# A minibinder for 7,8-dihydroneopterin aldolase

The target is 7,8-dihydroneopterin aldolase from an Acidimicrobiaceae bacterium.

Target sequence: MESDAILLRSFRVMAYCGVLDEEQARRQPFEINAEVTADLRAAGQSDDLNDTINYGILGEKIQELVENSRFTLLEYFAQQVADLLLVDDKAIQVTVEILKLRPPMAQDLAASGVRITRSRG

Starting binder: SKEEDRRMIARAIKDHEDYKEDVREFADWYGIDKEIMRGILNRLQELIDEAKEAETEEEIKAVAKEWNEYGKEAGEIIVEEVKKIMRR

A model of the two together, with the target as the first chain:
Amino acid sequence: MESDAILLRSFRVMAYCGVLDEEQARRQPFEINAEVTADLRAAGQSDDLNDTINYGILGEKIQELVENSRFTLLEYFAQQVADLLLVDDKAIQVTVEILKLRPPMAQDLAASGVRITRSRG
Amino acid sequence: SKEEDRRMIARAIKDHEDYKEDVREFADWYGIDKEIMRGILNRLQELIDEAKEAETEEEIKAVAKEWNEYGKEAGEIIVEEVKKIMRR
Repeated sequence: MESDAILLRSFRVMAYCGVLDEEQARRQPFEINAEVTADLRAAGQSDDLNDTINYGILGEKIQELVENSRFTLLEYFAQQVADLLLVDDKAIQVTVEILKLRPPMAQDLAASGVRITRSRG
Repeated sequence: SKEEDRRMIARAIKDHEDYKEDVREFADWYGIDKEIMRGILNRLQELIDEAKEAETEEEIKAVAKEWNEYGKEAGEIIVEEVKKIMRR
């Protein structure tokens, strides 16, 4: 399997997500980490933006999704992000990780979350 | 019961303090305007202080209502500030 990918690392958003009343009452911070598997060889030769996937645009679309949505489950949130990242036909596969940055336990857990992988077709 | 009331109040105070810290860390990470964030953090602290004064379920519920209203507003202000930063 090709390992070339566009990376979004430590993309933080304020979102409504959770089953608790307080999680639906106000936005909370989440961290999104994504990998969009795509063949980057053409862009590496051409230096042409048309041959790659513009990660700045991906970030803008994720932010717009978060602004206009409420989520209950992290799995659903992650699926919506994955669907959005697969819109560009250069995207072969995406891995999306969403972390809730509030530790829910006394053991100083830095984060908890979900990680999903989805492929085109 | 008085024990249930104390647990409810303690949970609310911890939730409020955690939210304030989470918001501060998020704003620091993005570099949101310090004056805007000072206003938000000061207001959140005022509401935390009010929660600490509450002794009954009824009192904490009144503070919770104000907290929910301001927390929602603060979250939307932060989202707008992030949009300004991302456009730069």

However believable they seem, all structures and binding effects here are computed, not measured.

## Around the target's arginine loops

Q: Is a binder with D to K at position 18, Y to W at 19, E to K at 58 and K to R at 83 predicted to out-bind the starting design?

A: Yes, and it becomes the baseline, with all four mutations carried forward. On binder helix 1, K18 trades a salt bridge with target R102 for a hydrogen bond to its backbone. W19 loses target Q28 but keeps the tyrosine's contacts with target R26 and R27. On helix 3, R83 pairs with target E67, which lysine only rested against, while position 58 stays clear of the interface. No single mutation can take the credit.

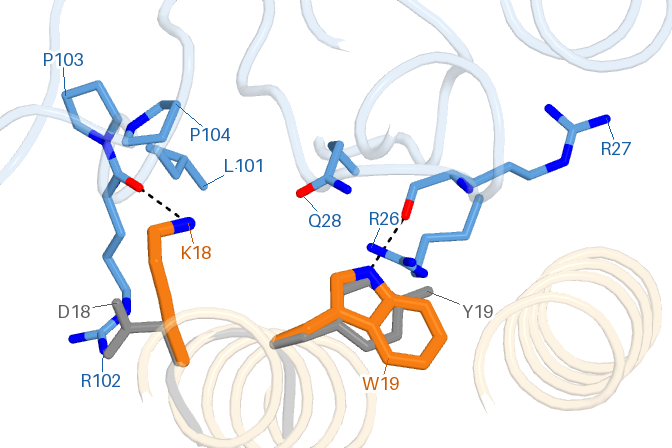
Y to W at 19 and D to K at 18 near target R26, R27 and R102, with old side chains gray, new ones orange and target residues blue. Only one of the repeated predictions is pictured each time, with dashes for its possible hydrogen bonds; the text follows the consensus of the predictions, so the two can differ.

Q: With W to L at position 19 and K to Y at 72, would the modelled binder hold on more firmly?

A: No, far less firmly, and no reliable bound arrangement emerges. Binder K72, on helix 3, only grazes the target, whereas W19 lies against target R26 and hydrogen-bonds to the backbone of R27. Leucine offers neither a broad ring nor a side-chain donor, making it the likelier cause.

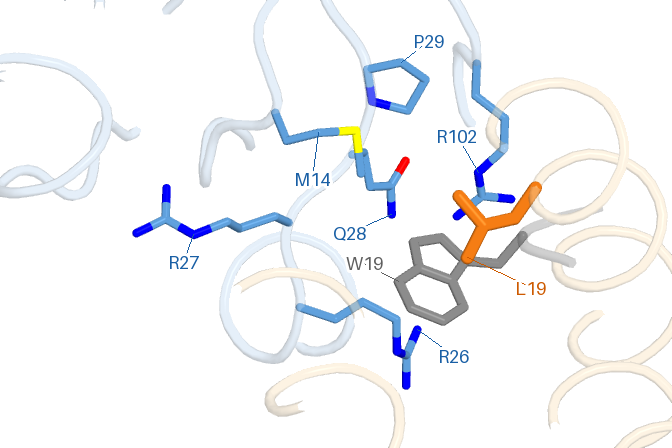
W to L at 19 near target R26 and R27.

Q: Are D to E at position 15, K to Q at 18, E to Y at 21 and F to D at 26 predicted to harm or help the complex?

A: They are very harmful, leaving the binder's placement uncertain. In the baseline's helix 1, D15 pairs with target R26, K18 touches target R102 and E21 hardly reaches it. Binder F26 covers target strand residues R12, V13 and M14, so replacing that ring with a small acid is a plausible culprit.

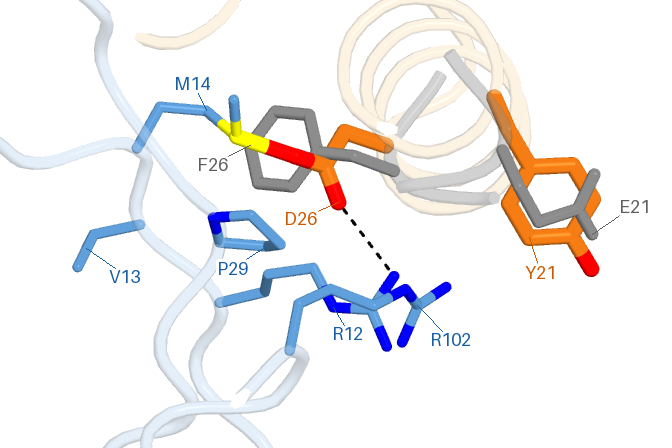
F to D at 26 and E to Y at 21 near target R12, M14 and R102.

Q: With K to D at position 18 and W to F at 67, does the modelled binder become less sticky?

A: No, it becomes stickier, and this mutant is the new baseline. Binder D18 restores the salt bridge to target R102, a natural partner for an acid. On helix 3, the smaller F67 still rests on target R26, and neighboring binder N68 gains contact with target A25. Either mutation could contribute.

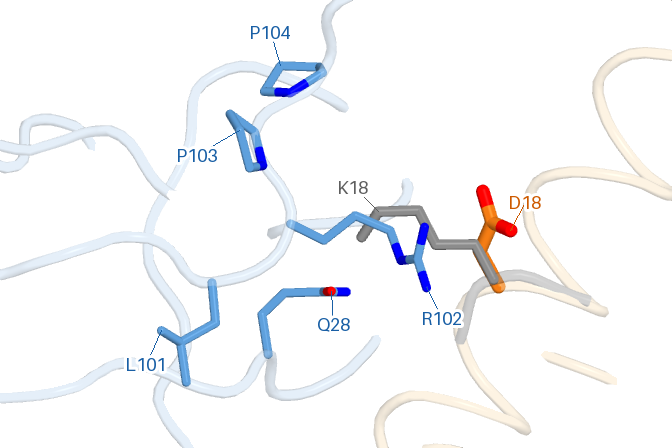
K to D at 18 near target R102.

## The target's strand and neighboring loops

Q: Can V to I at position 23, F to Y at 26, N to F at 68 and E to H at 76 lift predicted binding above the baseline?

A: No, it falls far short. On helix 1, position 23 still only brushes target M14, and Y26 keeps the strand contacts. Helix 3 fares differently: F68 cannot keep asparagine's hydrogen bond to target R26, H76 loses the salt bridge to target R27, and F67 leaves target R26. These losses may outweigh new contacts from binder H16 and E21.

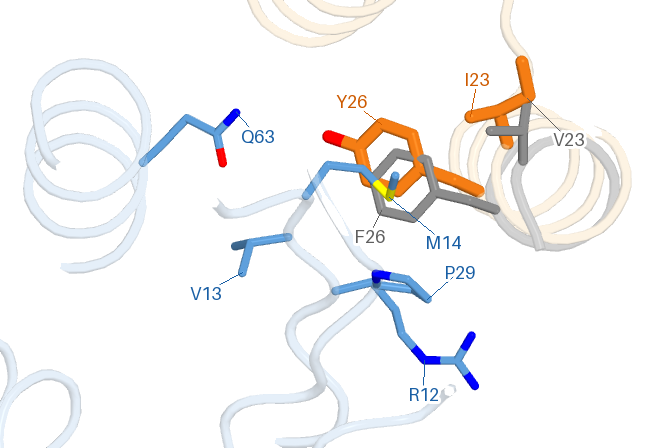
F to Y at 26 and V to I at 23 near target R12, V13 and M14.

Q: Would F to Y at position 26, F to N at 67, E to M at 76 and V to I at 79 give a firmer predicted hold?

A: No, a much weaker one. Binder Y26 preserves the old contacts, as does I79, against target R27 and E67. But N67 and M76 lose touch with target R26 and R27 respectively, suggesting that helix 3 loosens from this loop.

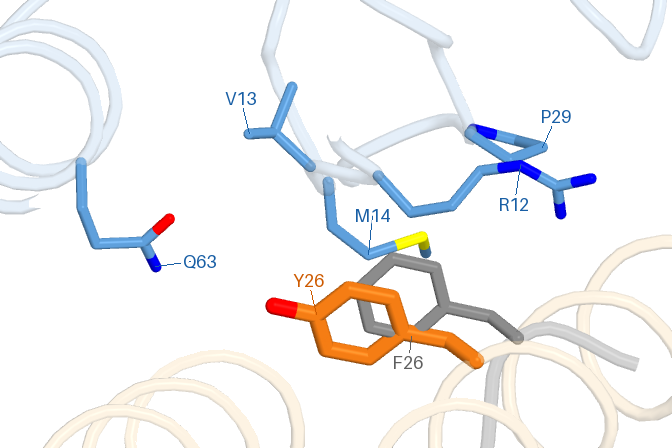
F to Y at 26 near target R12, V13 and M14.

Q: Do D to E at position 15, N to G at 68, G to A at 71 and R to K at 83 harm or help the modelled complex?

A: They harm it greatly. Binder E15 loses the salt bridge to target R26 yet stays near the like-charged target E22. Lacking a side chain, G68 gives up target A25 and R26. Binder A71 adds contact with that arginine and K83 still pairs with target E67, so the two lost polar links are the likelier explanation.

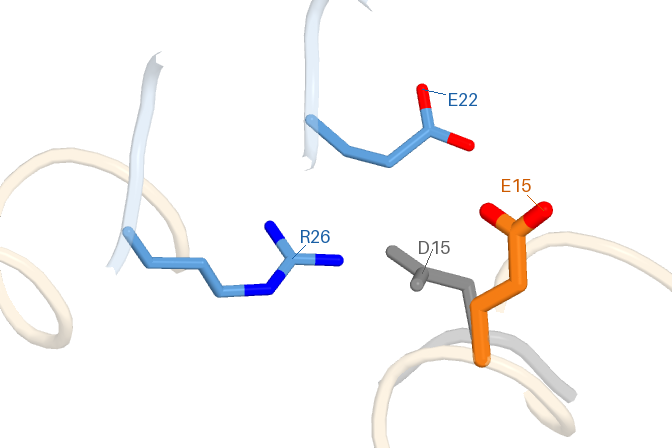
D to E at 15 near target E22 and R26.

Q: Do D to Q at position 18 and V to Y at 82 make the binder less sticky in the prediction?

A: Yes, much less. Neutral Q18 touches target R102 without a salt bridge. On helix 3, bulky Y82 presses on target Q63, which valine scarcely reached, while binder M86 loses target F11 and Q63. The new ring may crowd its neighbor out.

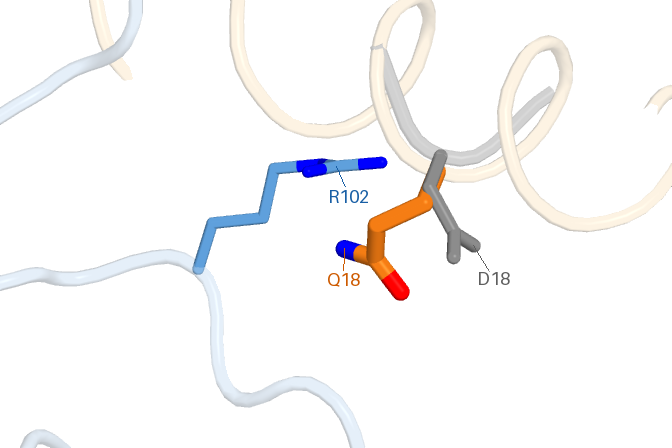
D to Q at 18 near target R102.

## From the target's helix to R102

Q: Can the mutant with R to M at position 83 and M to Y at 86 beat the baseline's predicted binding?

A: No, it ties, and the baseline stays. Binder M83 exchanges the salt bridge with target E67 for contact with Q63 and E64. Binder Y86 keeps methionine's partners, target F11, E60 and Q63, and adds G59. Extra packing and new hydrogen bonds elsewhere may offset the lost charge pair.

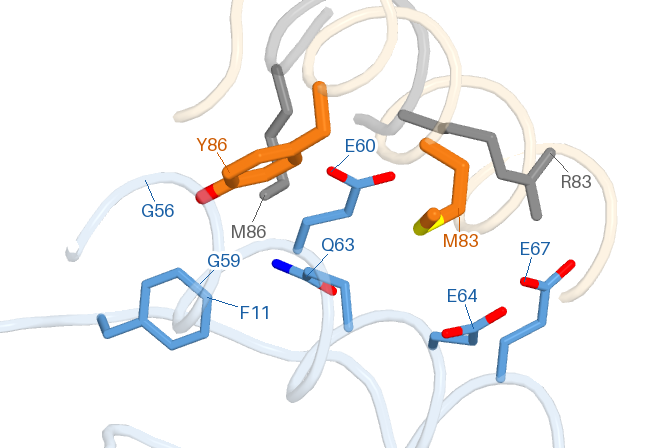
M to Y at 86 and R to M at 83 near target F11, Q63 and E67.

Q: With D to E at position 18 and F to W at 67, would the computed grip be firmer?

A: No, far weaker. Binder E18 still pairs with target R102, and W67 still lies on target R26. Both side chains are larger, but the contacts do not explain the drop.

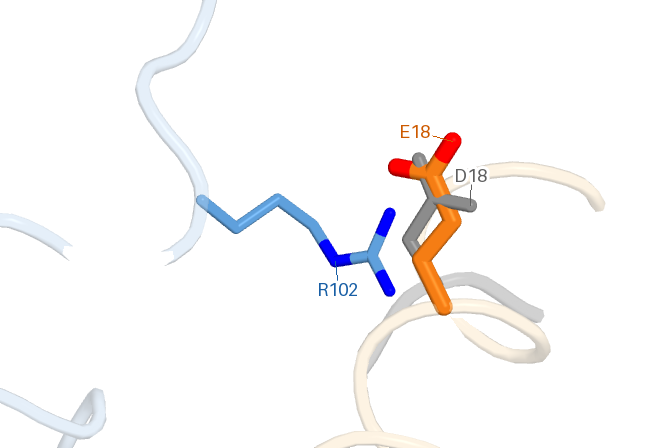
D to E at 18 near target R102.

Q: Are D to N at position 18 and F to Y at 67 expected to be harmful or helpful?

A: Neither; they are roughly neutral. Binder N18 replaces the salt bridge to target R102 with a hydrogen bond, and Y67 stays on target R26. A short polar side chain apparently can serve at 18 without a charge.

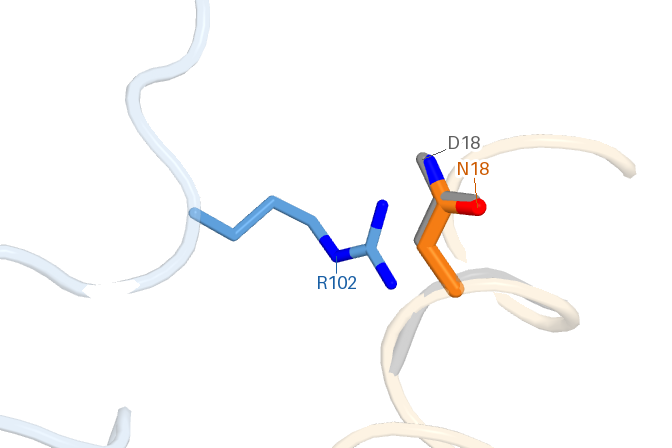
D to N at 18 near target R102.

Q: With N to D at position 68 and V to A at 79, does predicted stickiness fall?

A: Yes, it falls. Binder D68 turns a hydrogen bond with target R26 into a salt bridge, which looks favorable. However, the smaller A79 no longer reaches target R27, and binder E76 loses its pairing there too. Valine may help hold that arginine in position.

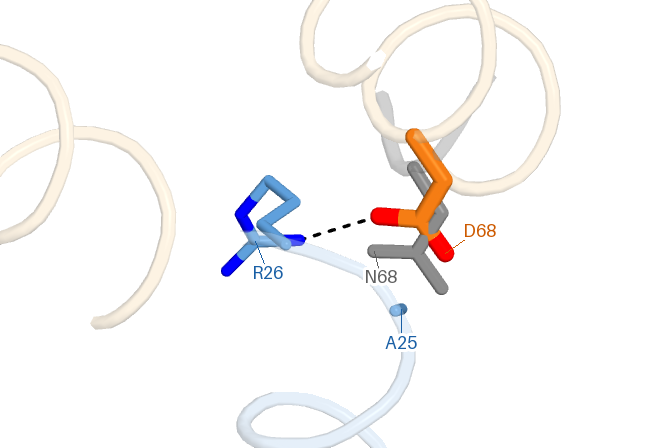
N to D at 68 near target A25 and R26.

## The strand patch and its flanks

Q: Is the mutant with F to Y at position 26 and R to M at 83 predicted to out-bind the baseline?

A: No, they are about level. Binder Y26 covers the same strand residues, and M83 again leaves target E67 for Q63 and E64, while binder R87 gains a salt bridge to target E64. This suggests that tyrosine was not the main problem in the earlier mutants carrying it at 26.

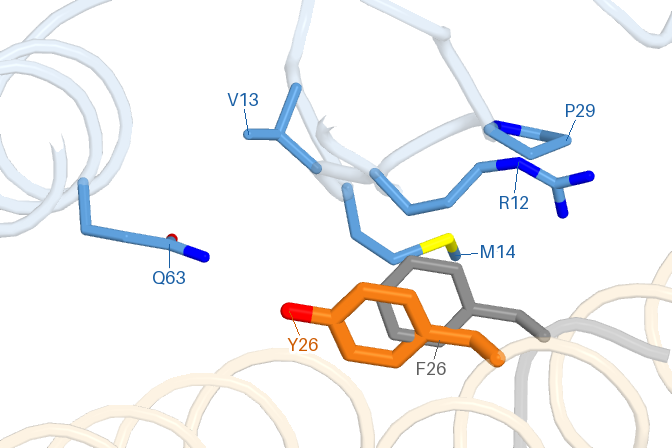
F to Y at 26 near target R12, V13 and M14.

Q: Would D to Q at position 15, D to E at 18, F to M at 26 and V to N at 79 tighten the modelled hold?

A: No, they loosen it. Binder Q15 hydrogen-bonds to target E22 but loses R26, and E18 touches target R102 without a salt bridge. Binder M26 keeps the strand and adds target P29, while N79 trades target R27 for a hydrogen bond to Q63. Weaker engagement of all three arginines may be the cost.

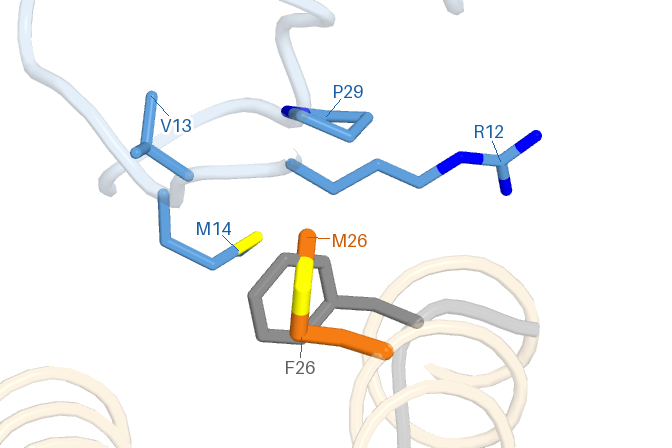
F to M at 26 near target R12, V13, M14 and P29.

Q: Are D to M at position 15, D to I at 22, F to L at 26 and F to Y at 67 computed to harm or help binding?

A: They harm it badly, and the binder finds no convincing placement. Nonpolar residues replace the helix 1 acids that pair with target R26 and R102, and the strand loses its aromatic cover. Binder Y67 appeared in a tie earlier, so suspicion falls on the other three.

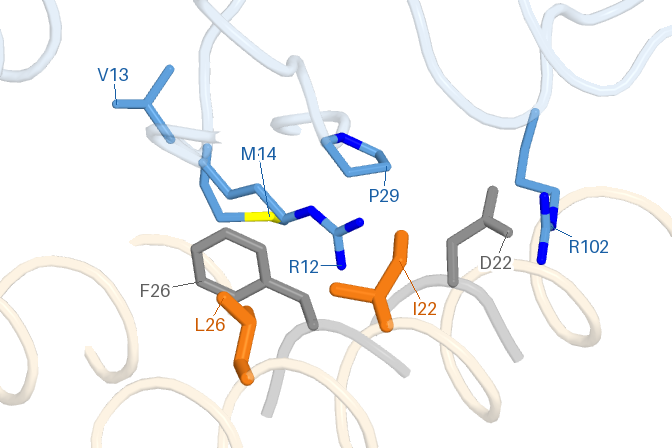
F to L at 26 and D to I at 22 near target M14, P29 and R102.

Q: Do K to L at position 72 and M to W at 86 leave the modelled binder less sticky?

A: Yes, less sticky. Binder position 72 only skims target Y16 and A25 either way. W86 touches target F11 and G59 but loses E60 and Q63, which methionine and tyrosine both reach. Its double ring may fit poorly against the target's helix.

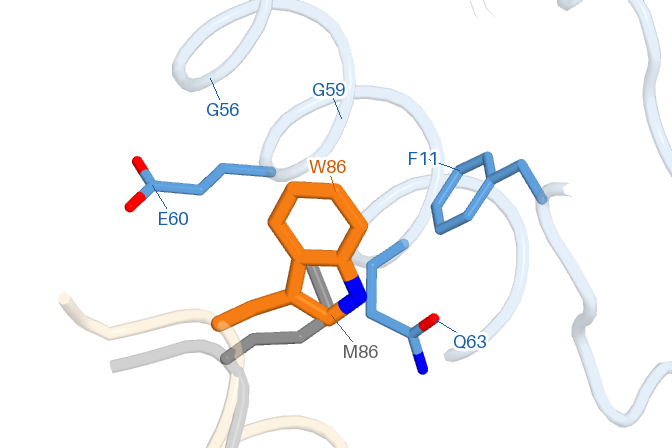
M to W at 86 near target F11, G59, E60 and Q63.

## The acids facing R102 and R27

Q: Can D to G at position 22 and E to Q at 76 improve on the baseline's predicted binding?

A: No, the result is a tie. Binder G22 nearly loses touch with target P29 and R102, and Q76 drops the salt bridge to target R27. Binder E25 now pairs with target R102, perhaps compensating. Neither original salt bridge seems indispensable.

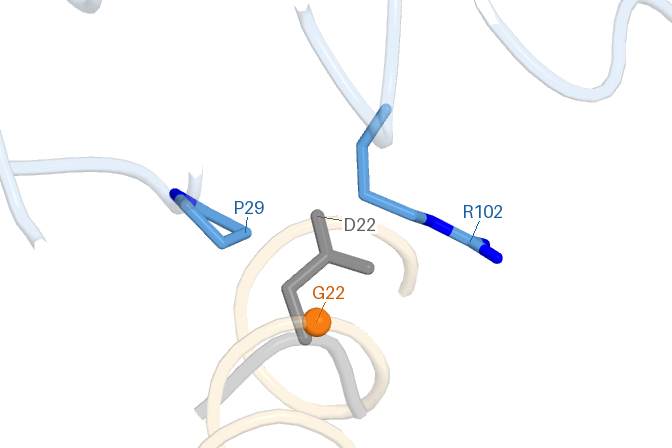
D to G at 22 near target P29 and R102.

Q: With D to I at position 22 and E to I at 76, would the binder be expected to hold more firmly?

A: No, far less firmly. Binder I22 keeps target P29 but loses R102, and I76 loses target R27. Binder D15 also stops pairing with target R26, and D18 packs less against R102. Since glycine and glutamine were tolerated together here, branched nonpolar bulk may matter more than lost charge.

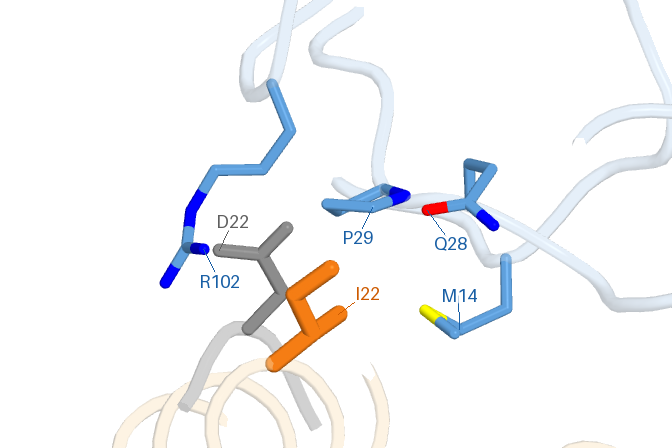
D to I at 22 near target P29 and R102.

Q: Are D to Y at position 18 and N to Q at 68 predicted to be harmful or helpful?

A: Harmful. Binder Y18 rests on target R102 without a salt bridge. The longer Q68 loses the hydrogen bond to target R26 and hardly touches A25, and binder F67 also leaves that arginine. Either site could account for the decline.

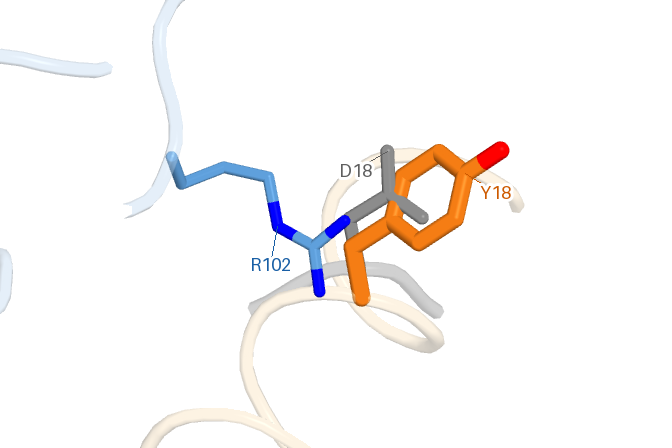
D to Y at 18 near target R102.

## What the target wants

The best design is the fourth mutant, predicted to bind far better than the start. It carries Y to W at position 19, E to K at 58, W to F at 67 and K to R at 83.

Final binder: SKEEDRRMIARAIKDHEDWKEDVREFADWYGIDKEIMRGILNRLQELIDEAKEAETEKEIKAVAKEFNEYGKEAGEIIVEEVRKIMRR

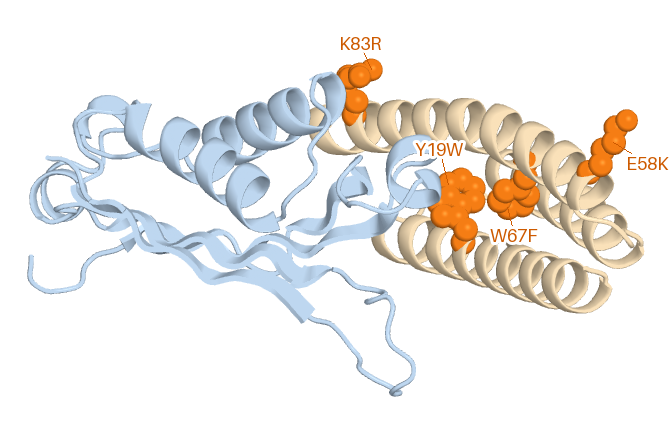
The whole final complex, target pale blue and binder pale orange, with side chains that differ from the start as orange spheres.

The predictions favor meeting the target's loop arginines with short polar side chains and rings, though mutations always came in groups, so each preference is an inference. Target R26 is best served by binder D15, W19, N68 and F or Y at 67. Target R102 suits D or N at binder position 18, with D22 alongside. Target R27 is held by binder V79 and E76, the acid being replaceable.

Against the target's strand, the predictions favor F or Y at binder position 26, beside W29 and Y30, which were never varied. Along the target's helix, they accept R or M at binder position 83 and M or Y at 86.

They discourage longer side chains at binder positions 15, 18 and 68, leucine at 19, isoleucine at 22, an acid at 26, alanine or asparagine at 79, tyrosine at 82 and tryptophan at 86.